# Minibinder mutants against a Nitrospirillum sterol-binding protein

The target is a sterol-binding protein from Nitrospirillum.

Target sequence: MVSVEDFIESVVGKLKTAIAAKPAPAKSLKIKIKDVGVVLANAATVEAQEGAADTVITVSRSDFENLASGKLNPQMAYLQGKIKIEGDPAAALQWLPFIQGKVS

Starting binder: SKEEREYEVAKGAINVFKELYAKAKGIPSADDVDDEAVEEEDIEKFLEIFDEEFLEYLKEAYIKNEERFRKQRIIREKFLRAIERVLKRRR

Computed backbone of the complex, before any changes:
């Protein structure tokens, strides 16, 4: 079982790699992964910290893992209530390919 | 099952839409939204966040689950027509 700290570091690393490969969405994102932690991302940085963001996605660890692996479609997850979005849904959903590593 | 997932997603689309609509209109709760007052244009704006492939999936979900949606007939019919308009504008 991967520790909470190792899991968060993996998410941060993957997002950093993704925004280095393709320009990040214009609106910032905060990902709240239940019982794990918070990731804050914008065009310049990705950090495991609380902070203000234009959009917020709240999700369980297992649902996040399924999203990241491609087992769970982001649009379906949103409509099933598996991800909760604060702020503009269109802006928040632009981050999903970055979480899935589908940028280059 | 595939059929249950389709039903849940189609039902979820209405719920998520109503939450956003109620917030935008200053209505206290999604449960207080008057389905007759909802314009298809409002639904179309919401649906623009989804790609074409997913809109086709959603359309099929509504068609296949028509009997289960009968008690929500008004809003379901508006959703089906709105999906068709969004798809038509993109083609």
């Amino acid at each position: 079982m991967v520790s909470v700290e190792d899991f968060i570091e993996s998410v941060v690393g993957k997002l950093k790699t993704a925004i280095a490969a393709k320009p990040a969405p214009a609106k910032s994102l905060k990902i709240k992964i239940k019982d794990v932690g918070v990731v804050l991302a914008n065009a310049a940085t990705v950090e495991a910290q609380e902070g203000a963001a234009d959009t917020v996605i709240t999700v369980s660890r297992s649902d996040f893992e399924n999203l990241a692996s491609g087992k769970l479609n982001p649009q379906m997850a949103y409509l099933q209530g598996k991800i909760k979005i604060e702020g503009d849904p269109a802006a928040a959903l632009q981050w999903l390919p970055f979480i899935q590593g589908k940028v280059s | 099952s595939k059929e249950e997932r389709e039903y849940e997603v189609a039902k979820g689309a209405i719920n998520v839409f109503k939450e956003l609509y109620a917030k935008a209109k200053g209505i206290p709760s999604a449960d207080d939204v008057d389905d007759e007052a909802v314009e298809e244009e409002d639904i179309e704006k919401f649906l623009e966040i989804f790609d074409e492939e997913f809109l086709e999936y959603l359309k099929e979900a509504y068609i296949k689950n028509e009997e289960r949606f009968r008690k929500q007939r008004i809003i379901r019919e508006k959703f089906l027509r709105a999906i068709e308009r969004v798809l038509k504008r993109r083609r």

All structures and effects on binding here are computed from a model's assessment of the interface, and none are measured.

## 1. A13G/Y57F

In the starting binder, our first baseline, Ala13 rests against the target's Leu79 and Tyr57 against its Met76. Predicted affinity is essentially unchanged, so neither change is kept.

Gly13 only grazes Leu79, while Phe57 still meets Met76. The tyrosine hydroxyl is probably unnecessary for this hydrophobic contact.

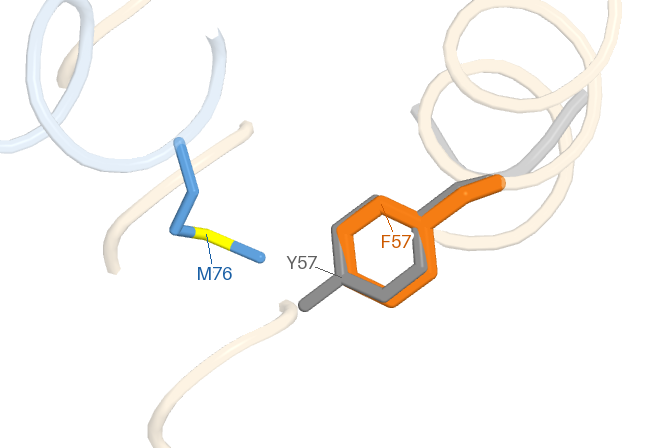
Y57F beside target Met76, with the old side chain in gray, the new one in orange and the target in blue. The close-ups each come from a single predicted structure, whose polar contacts are dashed; the discussion ignores those that don't recur across predictions.

## 2. R5L/F54V/I63K

Arg5, in the binder's first helix, contacts target Met76. In its third helix, Phe54 covers target Gln75, Met76 and Leu79, while Ile63 has no steady partner. Predicted affinity increases, and this mutant becomes the baseline.

Leu5 brushes target Gln80, Val54 keeps Gln75 and Met76, and Lys63 stays off the interface. Binder Leu58 now reaches Leu79, and the backbone of binder Ile49 hydrogen-bonds to Gln75. Meanwhile, Ala13 loosens from Leu79, Ile49 leaves target Tyr78, and binder Asp51 loses its side-chain bond to Gln75. Removing the bulky ring may let the binder settle differently, though no change is tested alone.

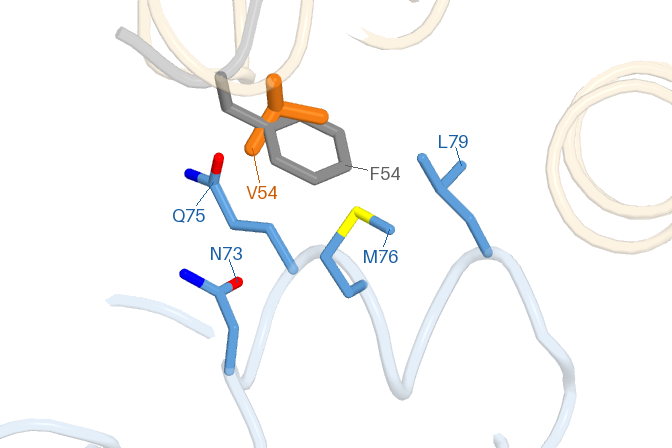
F54V with target Asn73, Gln75, Met76 and Leu79.

## 3. L20I/I49V/L58Q

Binder Leu20 touches target Pro89, Ile49 touches target Ala90 and bonds to Gln75, and Leu58 lies against target Leu79. The mutant is expected to reduce affinity and is dropped.

The model cannot place it confidently. Putting polar glutamine against a leucine is a plausible cost, but the other two changes could contribute.

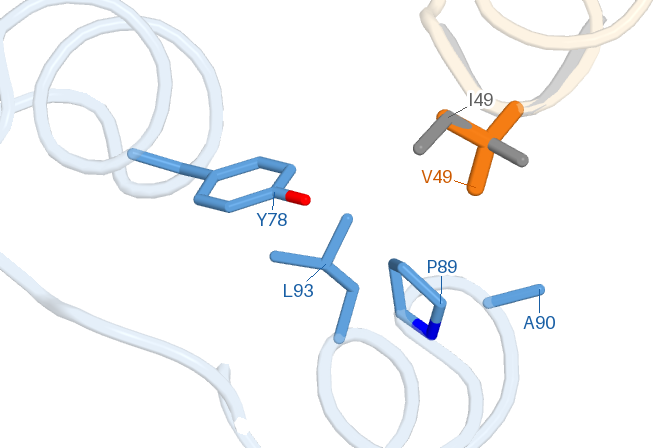
I49V with target Tyr78, Pro89, Ala90 and Leu93.

## 4. D51S/R90M

Asp51, in a binder loop, lies against target Gln75 and hydrogen-bonds to it through the backbone. Arg90, in the binder's fourth helix, has no lasting target contact. Predicted affinity increases substantially, and both changes join the baseline.

Ser51 keeps the backbone bond, and Met90 remains away from the target. The contacts do not explain the gain. A small, neutral residue may suit the loop better, but the credit belongs to the pair.

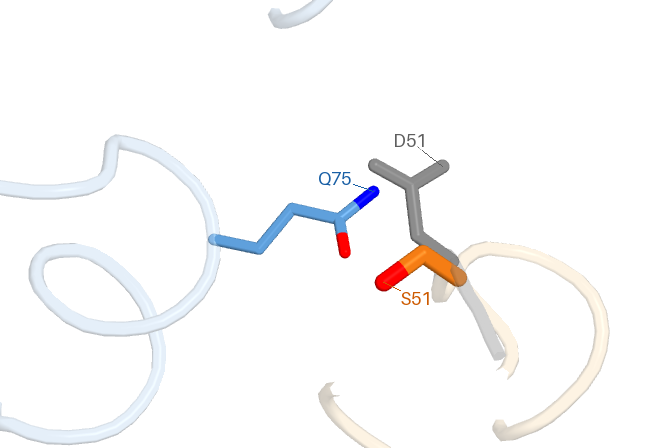
D51S beside target Gln75.

## 5. G12I/F50Y/L58Y

Binder Gly12 skims target Leu79, and Leu58 presses against it. Phe50, in the binder loop, spans target Gln75, Tyr78 and Leu79. Predicted affinity decreases sharply, and the baseline stands.

No reliable complex emerges. All three changes add bulk around Leu79, so crowding is a reasonable guess.

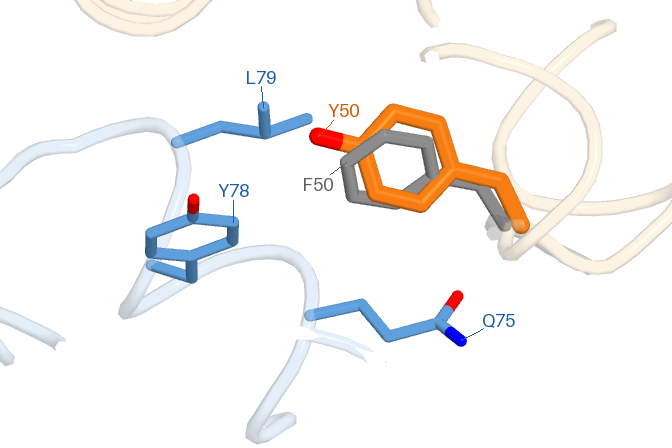
F50Y laid onto the earlier design's pose, with target Gln75, Tyr78 and Leu79.

## 6. G12D/V54A

Binder Gly12 sits at the edge of target Leu79, and Val54 now leans on target Met76. This pair is expected to reduce affinity greatly and is discarded.

The binding mode is uncertain. Aspartate would bring a charge beside a greasy side chain, while alanine would offer Met76 less surface.

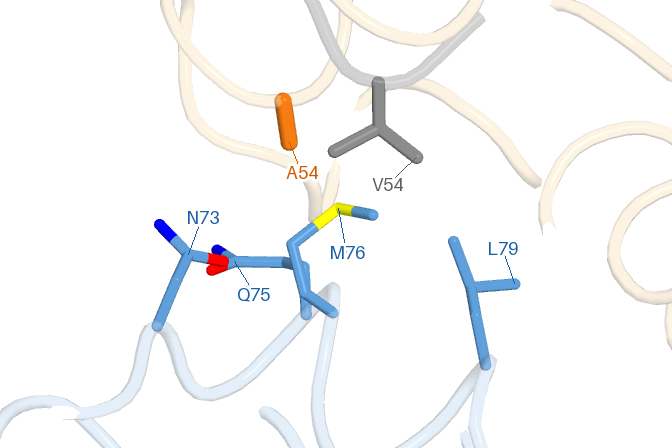
V54A with target Asn73, Gln75, Met76 and Leu79.

## 7. A13K/L58E

Both binder residues face target Leu79, Ala13 lightly and Leu58 more closely. Predicted affinity decreases steeply, so neither change carries forward.

There is no dependable pose to inspect. Charged groups pay a price for shedding water, and a leucine offers no polar partner in return, which may explain the loss.

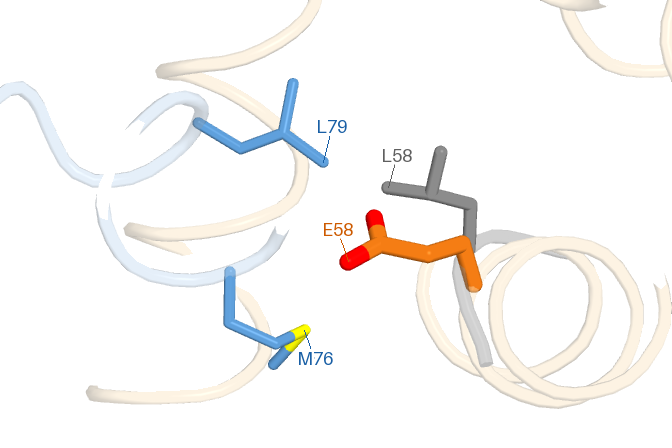
L58E laid onto the earlier design's pose, with target Met76 and Leu79.

## 8. G12W/Y57E

Binder Gly12 has only glancing contact with target Leu79, while Tyr57 lies on target Met76. The baseline stays, because a large decrease in affinity is predicted.

The model finds no convincing placement. Tryptophan may not fit where glycine did, and glutamate is a poor substitute for a ring against methionine.

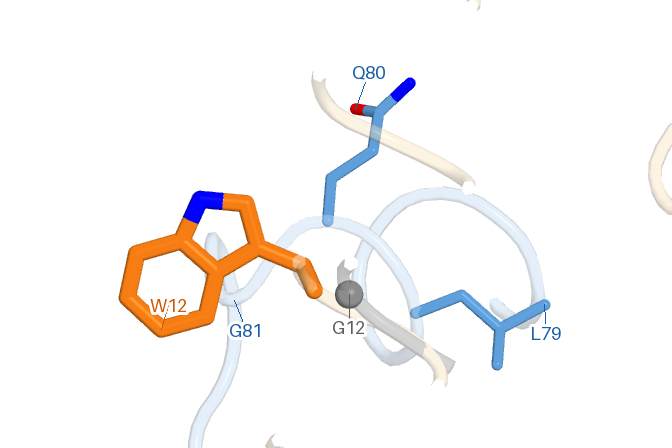
G12W with target Leu79, Gln80 and Gly81.

## 9. L5E/G12S/A13L

In the binder's first helix, Leu5 now rests on target Gln80, and Gly12 and Ala13 graze target Leu79. Predicted affinity decreases, and the mutant is set aside.

Ser12 hydrogen-bonds to the Leu79 backbone and Leu13 packs against that residue, but Glu5 has no steady contact. Binder Val9, Ile49 and Phe50 also lose target Gln80, Pro89 and Tyr78, respectively. The local gains seem to come at the expense of the wider fit.

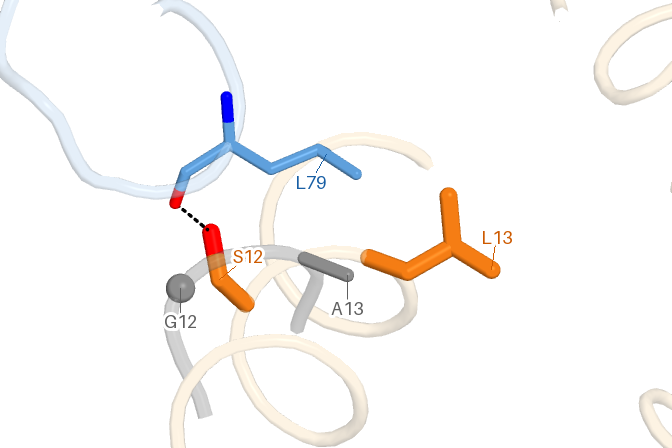
G12S and A13L beside target Leu79.

## 10. G12S/I49V

Binder Gly12 is just within reach of target Leu79. Ile49 now contacts target Pro89 and keeps its backbone bond to Gln75. These changes are expected to reduce affinity, and neither is retained.

Ser12 again bonds to the Leu79 backbone and also meets target Gln80. Val49 keeps the Gln75 bond but trades Pro89 for target Ala90 and Leu93. Binder Val16 gains Leu79, and binder Phe46 gains Tyr78 and Leu79. These contacts do not account for the decline, a reminder that extra contacts need not mean a better fit.

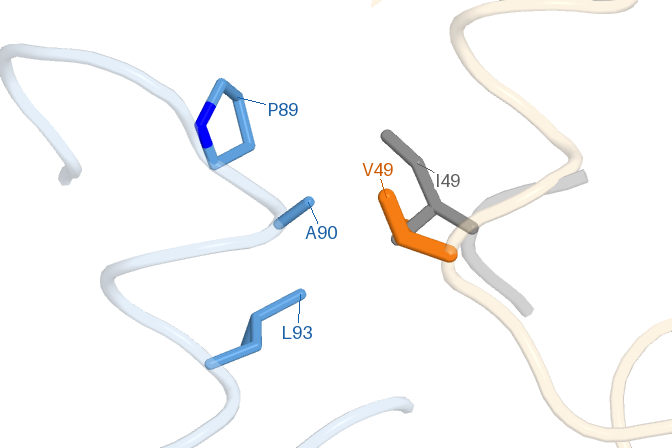
I49V with target Pro89, Ala90 and Leu93.

## 11. A13I/I49L/F50I

Binder Ala13 brushes target Leu79, Ile49 links target Gln75 and Pro89, and Phe50 covers Gln75, Tyr78 and Leu79. Predicted affinity decreases markedly, leaving the baseline in place.

No trustworthy pose results. All three replacements are hydrophobic, so shape probably matters. For instance, isoleucine cannot reproduce the broad, flat face of Phe50.

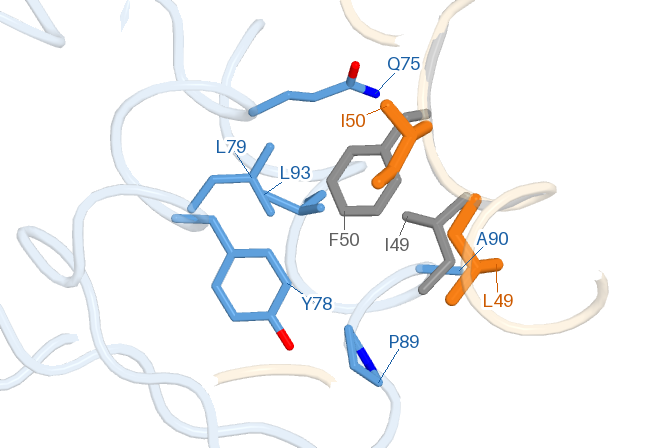
F50I and I49L laid onto the earlier design's pose, with target Gln75, Tyr78, Leu79, Pro89, Ala90 and Leu93.

## 12. G12A/V16E/F46L

Binder Val16 sits against target Tyr78, while Gly12 and second-helix Phe46 make slight contact with target Leu79. The combination is expected to reduce affinity and is not adopted.

Glu16 lies on Tyr78 and hydrogen-bonds to it, Ala12 still skims Leu79, and Leu46 grazes Tyr78. However, binder Val9 loses target Gln80 and Ile49 loses target Pro89. The new bond may not repay the lost packing and the cost of partly burying a charge.

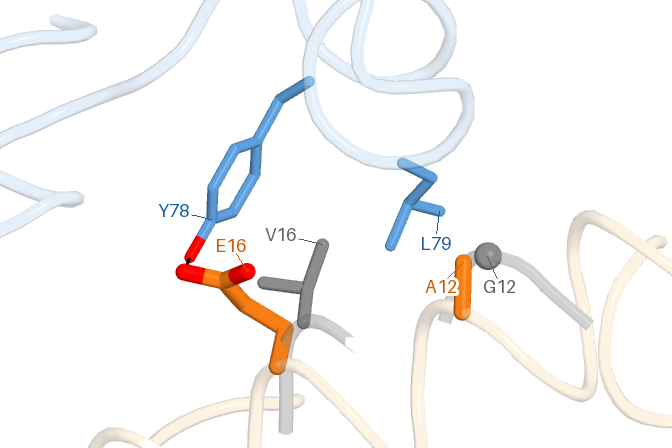
V16E and G12A with target Tyr78 and Leu79.

## 13. E19P/L20F/F46Y

Binder Glu19 lightly touches target Lys84, Leu20 rests on target Pro89, and Phe46 grazes target Leu79. Predicted affinity decreases, so the baseline holds.

Phe20 keeps Pro89 and Tyr46 hydrogen-bonds to target Tyr78, but Pro19 has no stable contact. Proline may disturb the first helix, and it removes a possible attraction to the lysine.

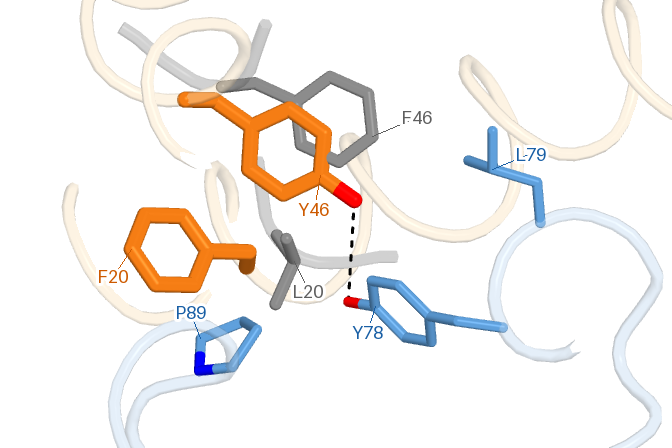
L20F and F46Y with target Tyr78, Leu79 and Pro89.

## 14. E8R/Y57M

Binder Glu8 just reaches target Leu79, and Tyr57 contacts target Met76. Predicted affinity stays about level, and the baseline is kept.

Arg8 has no steady partner, while Met57 maintains the Met76 contact. Binder Ala13 closes on Leu79 as Val54 leaves Met76. Position 57 appears to need hydrophobic surface more than a ring specifically.

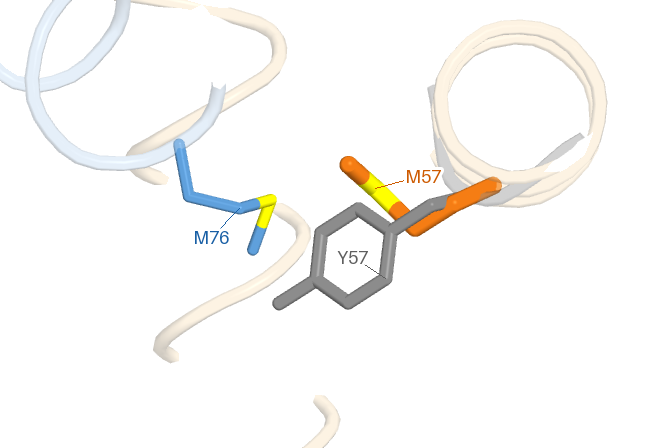
Y57M beside target Met76.

## 15. L5F/A13D/F50Y

Binder Leu5 meets target Gln80, Ala13 borders target Leu79, and Phe50 lies across Gln75, Tyr78 and Leu79. This mutant is expected to reduce affinity severely and is rejected.

Its placement is unresolved. Aspartate near Leu79 and a hydroxyl added to the Phe50 ring are both plausible liabilities. F50Y also appears in mutant 5, but never on its own.

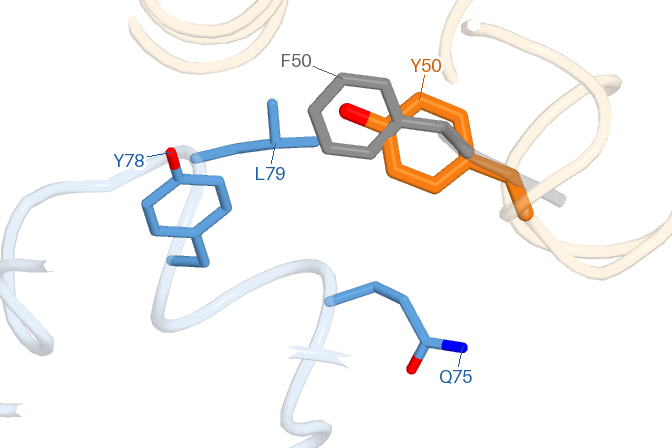
F50Y with target Gln75, Tyr78 and Leu79.

## 16. L5A/A13R/Y57F

Binder Leu5 contacts target Gln80, Ala13 skims target Leu79, and Tyr57 rests on target Met76. Predicted affinity decreases by a wide margin, and the changes are dropped.

The model yields no credible pose. Y57F looks tolerated in mutant 1, so suspicion falls more on the long, charged Arg13 or the shortened side chain at position 5.

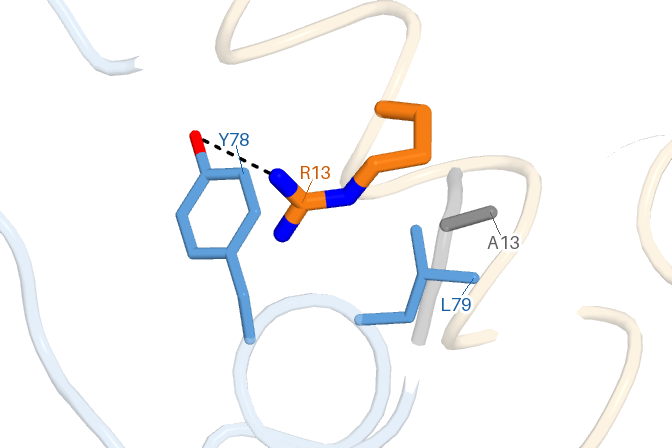
A13R with target Tyr78 and Leu79.

## The best design and what the target favors

Mutant 4 is the best overall, carrying R5L/F54V/I63K and D51S/R90M. Its modelled interface is confident, and its predicted affinity is far above that of the start.

Final binder: SKEELEYEVAKGAINVFKELYAKAKGIPSADDVDDEAVEEEDIEKFLEIFSEEVLEYLKEAYKKNEERFRKQRIIREKFLRAIERVLKRMR

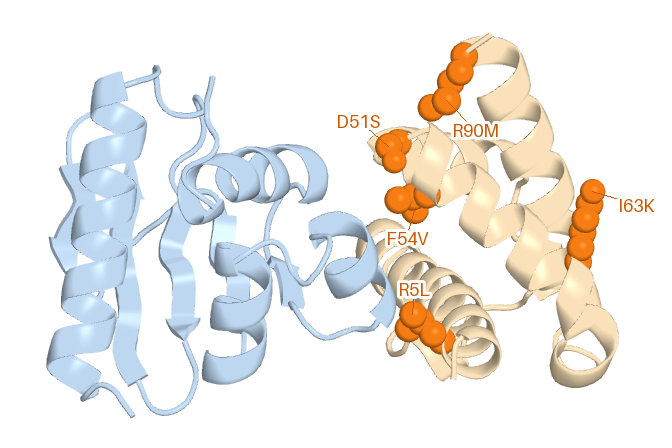
The final complex, with the target in pale blue, the binder in pale orange and side chains that differ from the start as orange spheres.

The predictions favor close hydrophobic packing around the target's Met76, Tyr78 and Leu79. Binder Val9, Val54 and Tyr57 cover Met76, with phenylalanine or methionine apparently acceptable at 57. Val9, Phe50 and Leu58 surround Leu79, while Val16 and Phe50 meet Tyr78.

At the edges, binder Leu5 and Val9 rest on target Gln80, and Leu20 and Ile49 on target Pro89. The polar anchor is target Gln75, which hydrogen-bonds to the binder backbone at Ile49 and Ser51.

Binder positions 12 and 13 seem best kept small, since every mutant that enlarges either has lower predicted affinity, as does every mutant replacing Ile49, Phe50 or Leu58. These changes all come in combinations, so individual blame is uncertain. Overall, the predictions argue against adding charge or bulk beside Leu79, and against trading established packing for a new hydrogen bond.